# Reading a nanobody's interface with ClpS

The target is bacterial ClpS, the ATP-dependent Clp protease adapter protein: MSTEQPAVTVRPAVSFAVASDEELERPYRVIVQNDDVTPMDFVVIVLRVFFGLDLARAEQVMLTAHYEGRALVTVLPLQEAQERVYQAHHAAREAGYPLTFYLEPDEQ

The starting binder is a nanobody of 116 residues: QLQLVESGGGLVQAGGSLRLSCTASGSVAIMGWFRQGPGKEREFVAVILWKSGNAYYVDSVKGRFTISRDNAKNTLYLQMNSLKSEDTAVYYCAAYAGRPSGKEYWGKGTRVTVSS

The site on ClpS comprises helical residues D41, F42, I45, R48, V49, F50, Q87, H90, A91 and E94, and loop residues V37, P39, D54 and Y97. Numbering runs sequentially along each chain, without an antibody scheme.

All structures and binding effects here are computed; none is measured. Each design modifies the working design, meaning the best so far. Initially that is the starting nanobody, which has no reliable placement on ClpS.

## Design 1: G53 to K, Y96 to R

What do G to K at position 53 and Y to R at position 96 do to binding?

Prediction: They weaken it.

Both changes add positive charge. Neither version docks convincingly, so contacts cannot explain the decline.

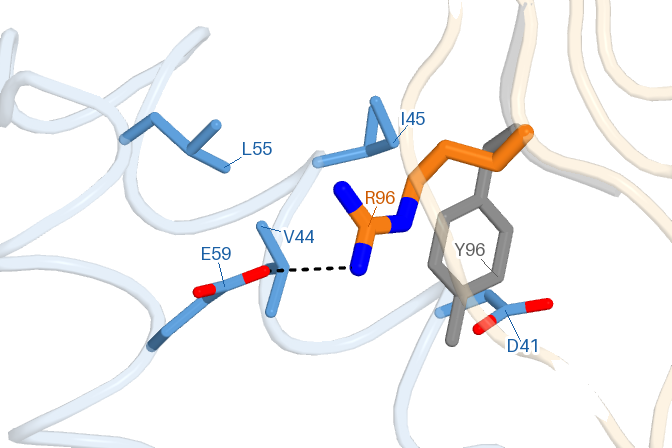
Y to R at position 96 near target D41, I45 and E59, with the old binder overlaid on the new pose (old side chain gray, new orange, target blue). The close-ups each come from a single predicted structure, whose polar contacts are dashed; the description keeps to bonds found in a majority of the models.

## Design 2: S52 to N, R99 to S

Do S to N at position 52 and R to S at position 99 affect binding at all?

Prediction: Yes, they weaken it.

The binder gains an amide and loses a charge, still without a dependable pose to interpret. We keep the starting sequence.

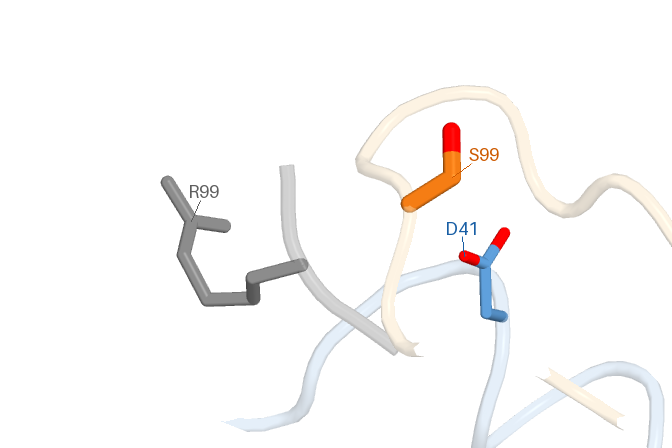
R to S at position 99 near target D41, with the old binder overlaid on the new pose.

## Design 3: E104 to L

Does E to L at position 104 make a better binder than the working design?

Prediction: Yes, a far better one.

A credible pose appears, with binder L104 against target I45. Leucine suits that hydrophobic surface, and removing glutamate may also relieve repulsion from nearby target D41. We carry L104 forward.

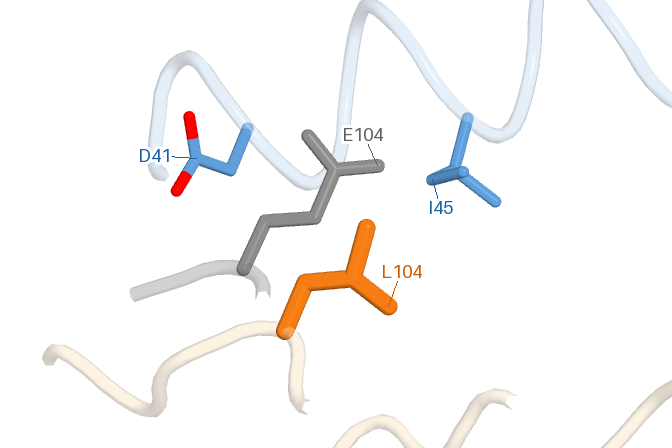
E to L at position 104, with target D41 and I45.

## Design 4: S52 to F, R99 to K

Would S to F at position 52 with R to K at position 99 bind less well?

Prediction: Yes, far less well.

In the working design, binder S52 hydrogen-bonds to target E94, partly through backbone, while binder R99 grazes target Y97. The variant has no trustworthy pose. Trading a hydroxyl for a bulky ring is the likelier cause, though neither change is isolated.

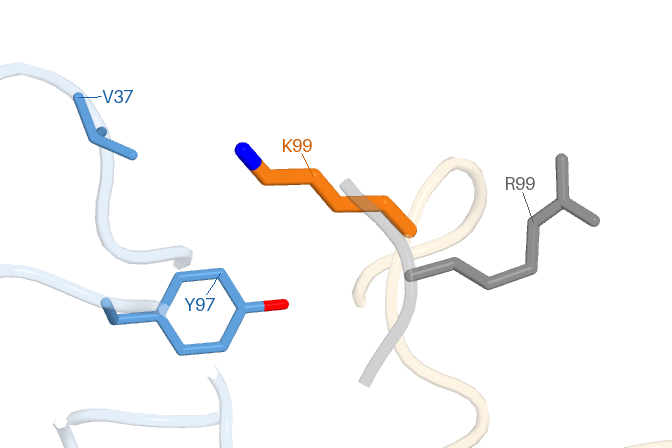
R to K at position 99, with target V37 and Y97.

## Design 5: W50 to Y

Which label fits W to Y at position 50: beneficial, detrimental or neutral?

Prediction: Neutral.

Binder W50 has a backbone hydrogen bond to target E94, which the tyrosine only brushes. Meanwhile binder F34 gains packing against target R48, perhaps compensating. The working design retains W50.

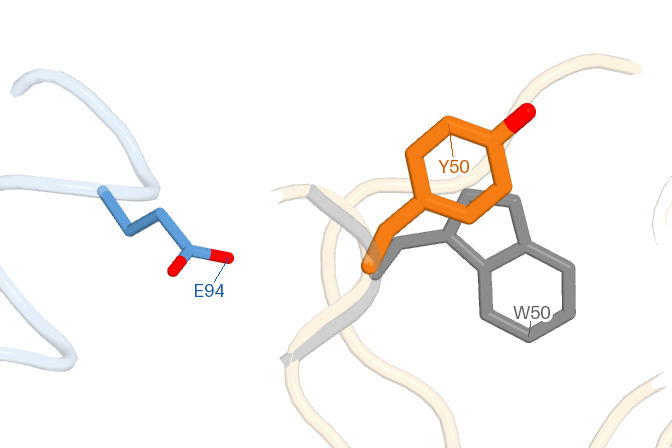
W to Y at position 50, with target E94.

## Design 6: S52 to A, R99 to L

What do S to A at position 52 and R to L at position 99 do to binding?

Prediction: They weaken it greatly.

Binder A52 keeps the backbone bond to target E94 but lacks serine's hydroxyl bond, and binder W50 loses its own bond there. Binder L99 packs against target G96 and Y97, where arginine made scant contact. The losses around E94 plausibly outweigh this, although leucine could itself be unfavorable.

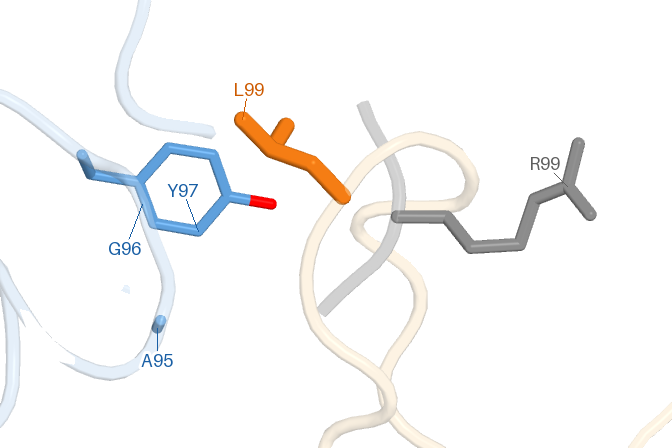
R to L at position 99, with target A95, G96 and Y97.

## Design 7: Y56 to K, L104 to P

Do Y to K at position 56 and L to P at position 104 alter binding at all?

Prediction: Yes, they weaken it sharply.

Binder Y56 ordinarily rests on target F50 and Q87, and binder L104 on target I45. With a charge replacing the ring and proline constraining the backbone, the placement becomes uncertain. Either change could be responsible.

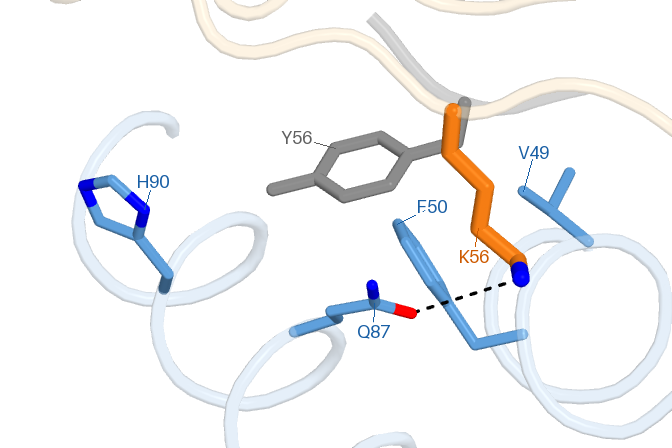
Y to K at position 56, with target V49, F50, Q87 and H90.

## Design 8: Y56 to P, G102 to A

Is the version with Y to P at position 56 and G to A at position 102 a better binder?

Prediction: No, a much poorer one.

Binder P56 still meets target F50 but loses Q87. Binder A102 packs against target P39, which glycine only skims, and binder S101 gains a backbone bond to target Y97. Losing tyrosine's reach may matter, but alanine may contribute too.

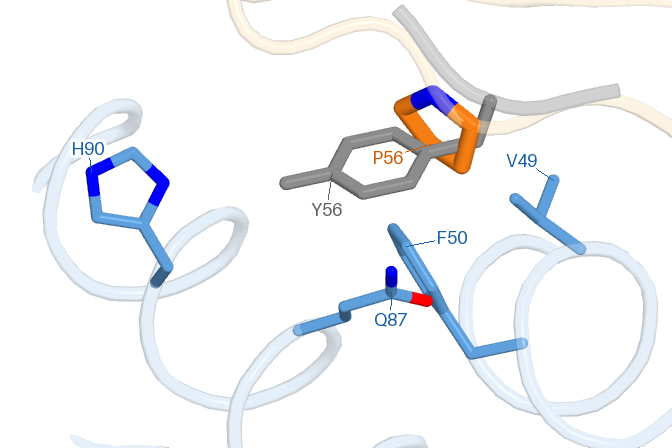
Y to P at position 56, with target V49, F50, Q87 and H90.

## Design 9: G102 to V

Would G to V at position 102 leave the nanobody binding less well?

Prediction: Yes, less well.

Glycine lightly touches target P39 and Y97. Valine packs against P39, and binder S101 again bonds to Y97, so the contacts do not explain the decline. Perhaps this binder loop needs glycine's backbone freedom.

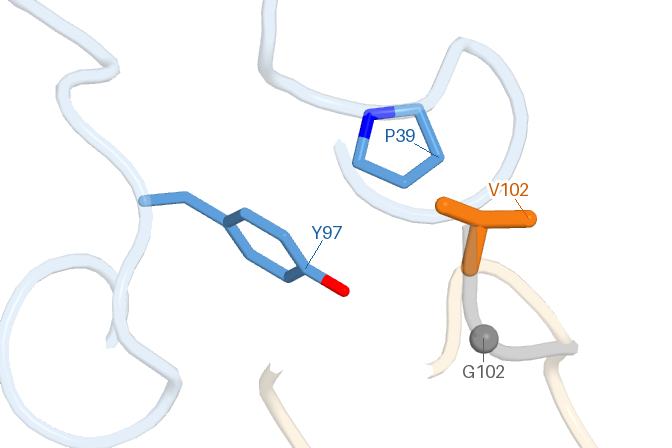
G to V at position 102, with target P39 and Y97.

## Design 10: Y56 to E, Y96 to A

Are Y to E at position 56 and Y to A at position 96 together beneficial, detrimental or neutral?

Prediction: Strongly detrimental.

The binder gives up one ring against target F50 and Q87 and another against target F42, and no reliable pose remains. Lost aromatic packing is a reasonable explanation, though we cannot apportion the cost.

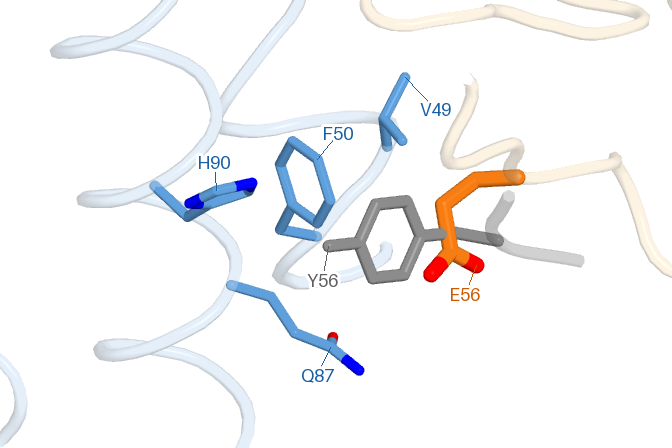
Y to E at position 56, with target V49, F50, Q87 and H90.

## Design 11: S52 to L, Y56 to K

What happens to binding with S to L at position 52 and Y to K at position 56?

Prediction: It becomes much weaker.

Leucine cannot reproduce serine's side-chain bond to target E94, and lysine lacks tyrosine's flat face for target F50 and Q87. Either loss might explain why the binder no longer docks convincingly.

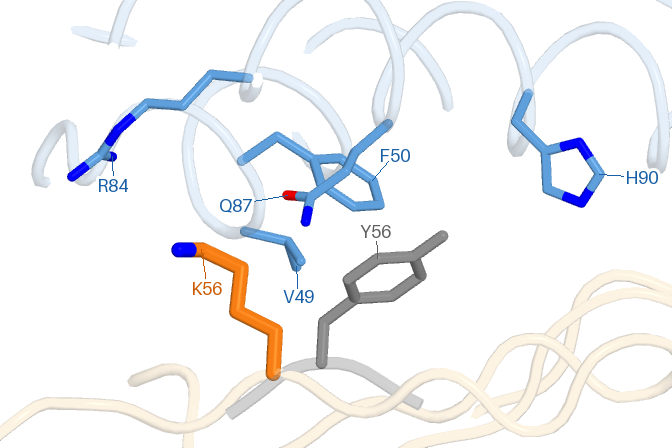
Y to K at position 56, with target F50, R84, Q87 and H90.

## Design 12: L49 to N, S52 to T

Do L to N at position 49 and S to T at position 52 do anything to binding?

Prediction: Yes, they weaken it severely.

Binder L49 lies against target H90, A91 and E94, with binder S52 bonding to that same glutamate. After the changes, the pose is doubtful. Polar asparagine may pack poorly, or threonine's extra methyl may crowd the hydrogen bonds.

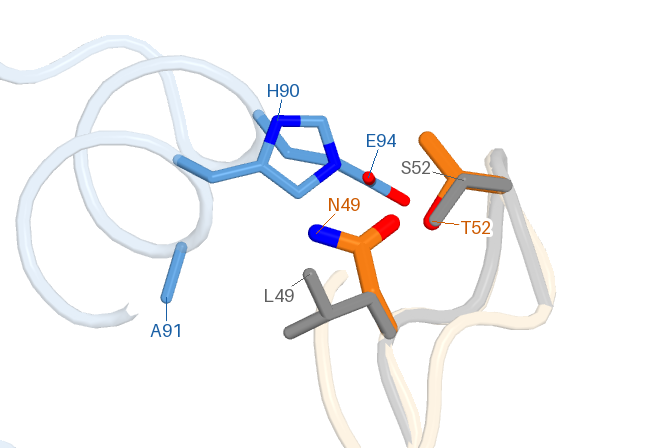
L to N at position 49 and S to T at position 52, overlaid on the earlier pose, with target H90, A91 and E94.

## Design 13: W50 to Y, R99 to G

Do W to Y at position 50 and R to G at position 99 give a better binder?

Prediction: Yes, a far better one.

Binder G99 forms a backbone hydrogen bond to target Y97, which arginine only grazes, and binder L104 gains one to target D41. Binder Y50 again just brushes target E94. Binder F34 moves from target I45 to R48, and binder L49 leaves target H90.

Since Y50 alone is neutral, G99 probably drives the gain, perhaps by letting the loop settle closer, though it might depend on Y50. Both changes carry forward.

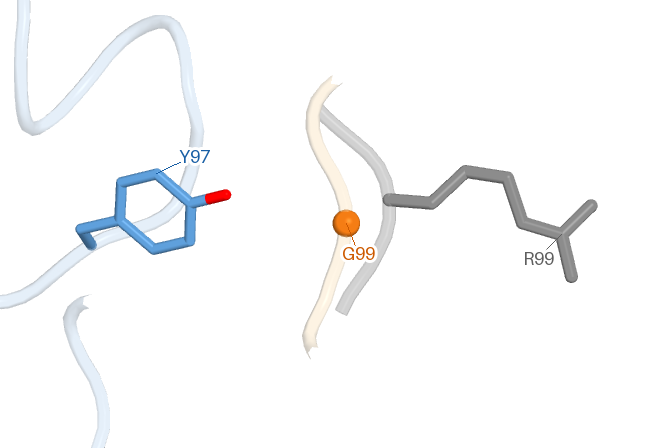
R to G at position 99, with target Y97.

## Design 14: P100 to M

Would the variant with P to M at position 100 bind less well?

Prediction: Yes, far less well.

Proline hardly touches target P39, and methionine finds no steady partner. Yet the pose shifts: binder F34 loses target R48, and binder Y96 loses target D41 and I45. Proline's rigid ring may therefore hold the loop in a useful shape.

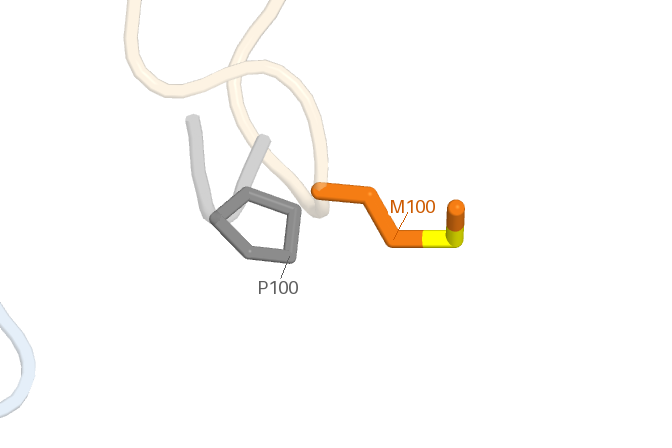
P to M at position 100, with no target residue near enough to draw.

## Design 15: I30 to L, A55 to T

How would you label I to L at position 30 with A to T at position 55: beneficial, detrimental or neutral?

Prediction: Beneficial.

Binder residue 30 switches its packing from target F42 to I45, while residue 55 has no consistent contact either way. Leucine's branching may fit better, but its effect is not isolated. The gain comes despite binder E41 approaching the similarly charged target D54. Both changes join the working design.

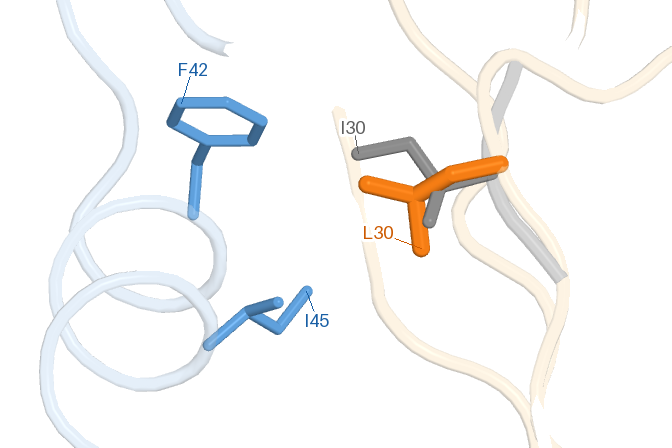
I to L at position 30, with target F42 and I45.

## Design 16: P100 to D, G102 to N

What do P to D at position 100 and G to N at position 102 do to binding?

Prediction: They weaken it greatly.

Binder P100 only skims target V37 and P39, and binder G102 target P39, D41 and Y97. Replacing them nevertheless leaves no dependable pose, again suggesting a role in loop shape.

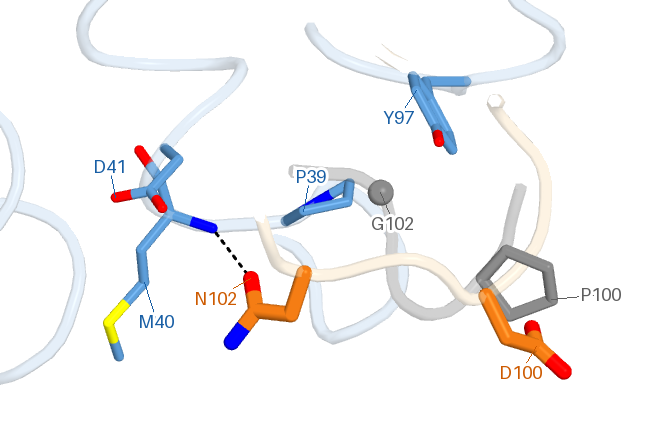
P to D at position 100 and G to N at position 102, with target P39, M40, D41 and Y97.

## Design 17: L30 to I, G102 to S

Do L to I at position 30 and G to S at position 102 affect binding at all?

Prediction: Yes, they weaken it sharply.

Binder I30 returns from target I45 to F42, while binder S102 makes only glancing contact. Binder F34 picks up target I45, and binder G99 bonds to target A95, backbone to backbone. However, binder Y96 loses packing against target D41 and I45, and binder L104 against D41. Those losses may dominate, and either change could cause them.

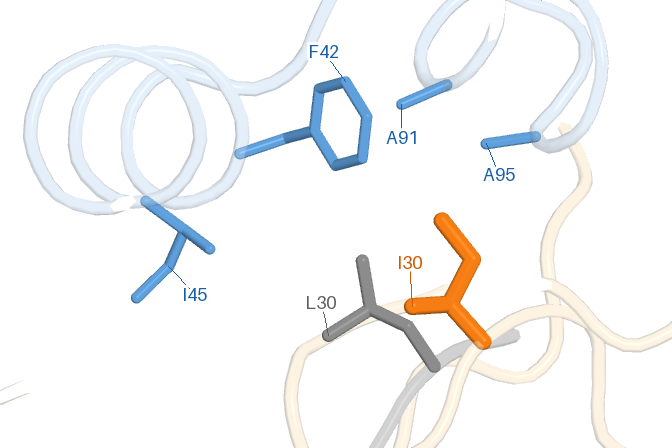
L to I at position 30, with target F42, I45, A91 and A95.

## Design 18: L49 to Y

Does L to Y at position 49 improve on the working design?

Prediction: No, it makes a much poorer binder.

Tyrosine keeps leucine's contacts with target A91 and E94, adds F50 and H90, and hydrogen-bonds to Q87. Binder N54 also reaches target H90. But binder L30 slips from target I45 to F42, binder F34 moves from target R48 to V49, and binder Y96 loses target I45. The larger ring seems to gain local contacts at the expense of the wider fit.

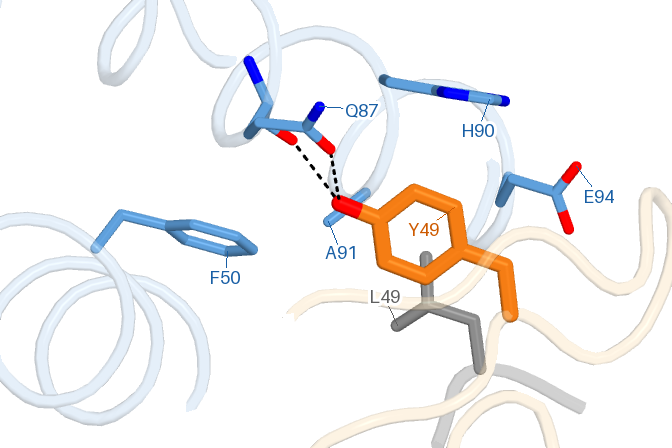
L to Y at position 49, with target F50, Q87, H90, A91 and E94.

## What ClpS wants from a binder

Design 15 is the best overall, with a confidently modelled interface and predicted binding far better than the start: QLQLVESGGGLVQAGGSLRLSCTASGSVALMGWFRQGPGKEREFVAVILYKSGNTYYVDSVKGRFTISRDNAKNTLYLQMNSLKSEDTAVYYCAAYAGGPSGKLYWGKGTRVTVSS

It carries L30, Y50, T55, G99 and L104.

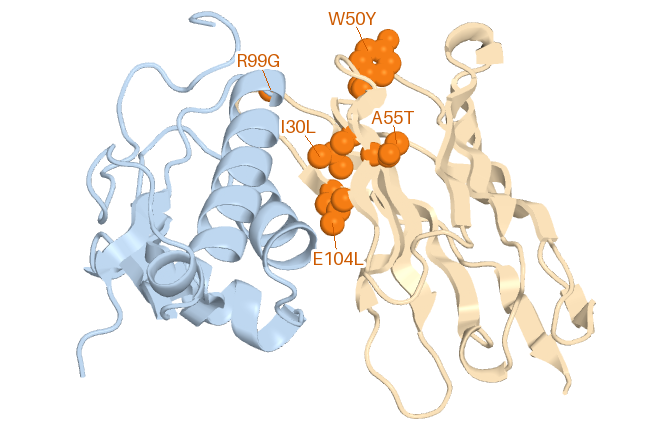
The final complex, with ClpS pale blue, the binder pale orange and side chains that differ from the start as orange spheres.

The predictions favor hydrophobic side chains around target I45, supplied by binder L30, Y96 and L104. Binder Y96 also covers target D41 and F42 and hydrogen-bonds to target Y97. Aromatic packing continues with binder F34 on target R48, binder F44 on target V49, and binder Y56 on target F50 and Q87.

Around target E94, they favor backbone hydrogen bonds from binder Y50, K51 and S52, a small hydroxyl side chain at 52, and leucine at 49. In the binder loop facing target P39 and Y97, they favor G99, P100 and G102, probably for their backbone geometry.

They disfavor glutamate at binder position 104, tyrosine at 49, and replacing P100 or G102. Replacing S52, Y56 or Y96 also looks risky, although that evidence comes only from paired changes. Extra contacts appear to offer little when they disturb the fit elsewhere.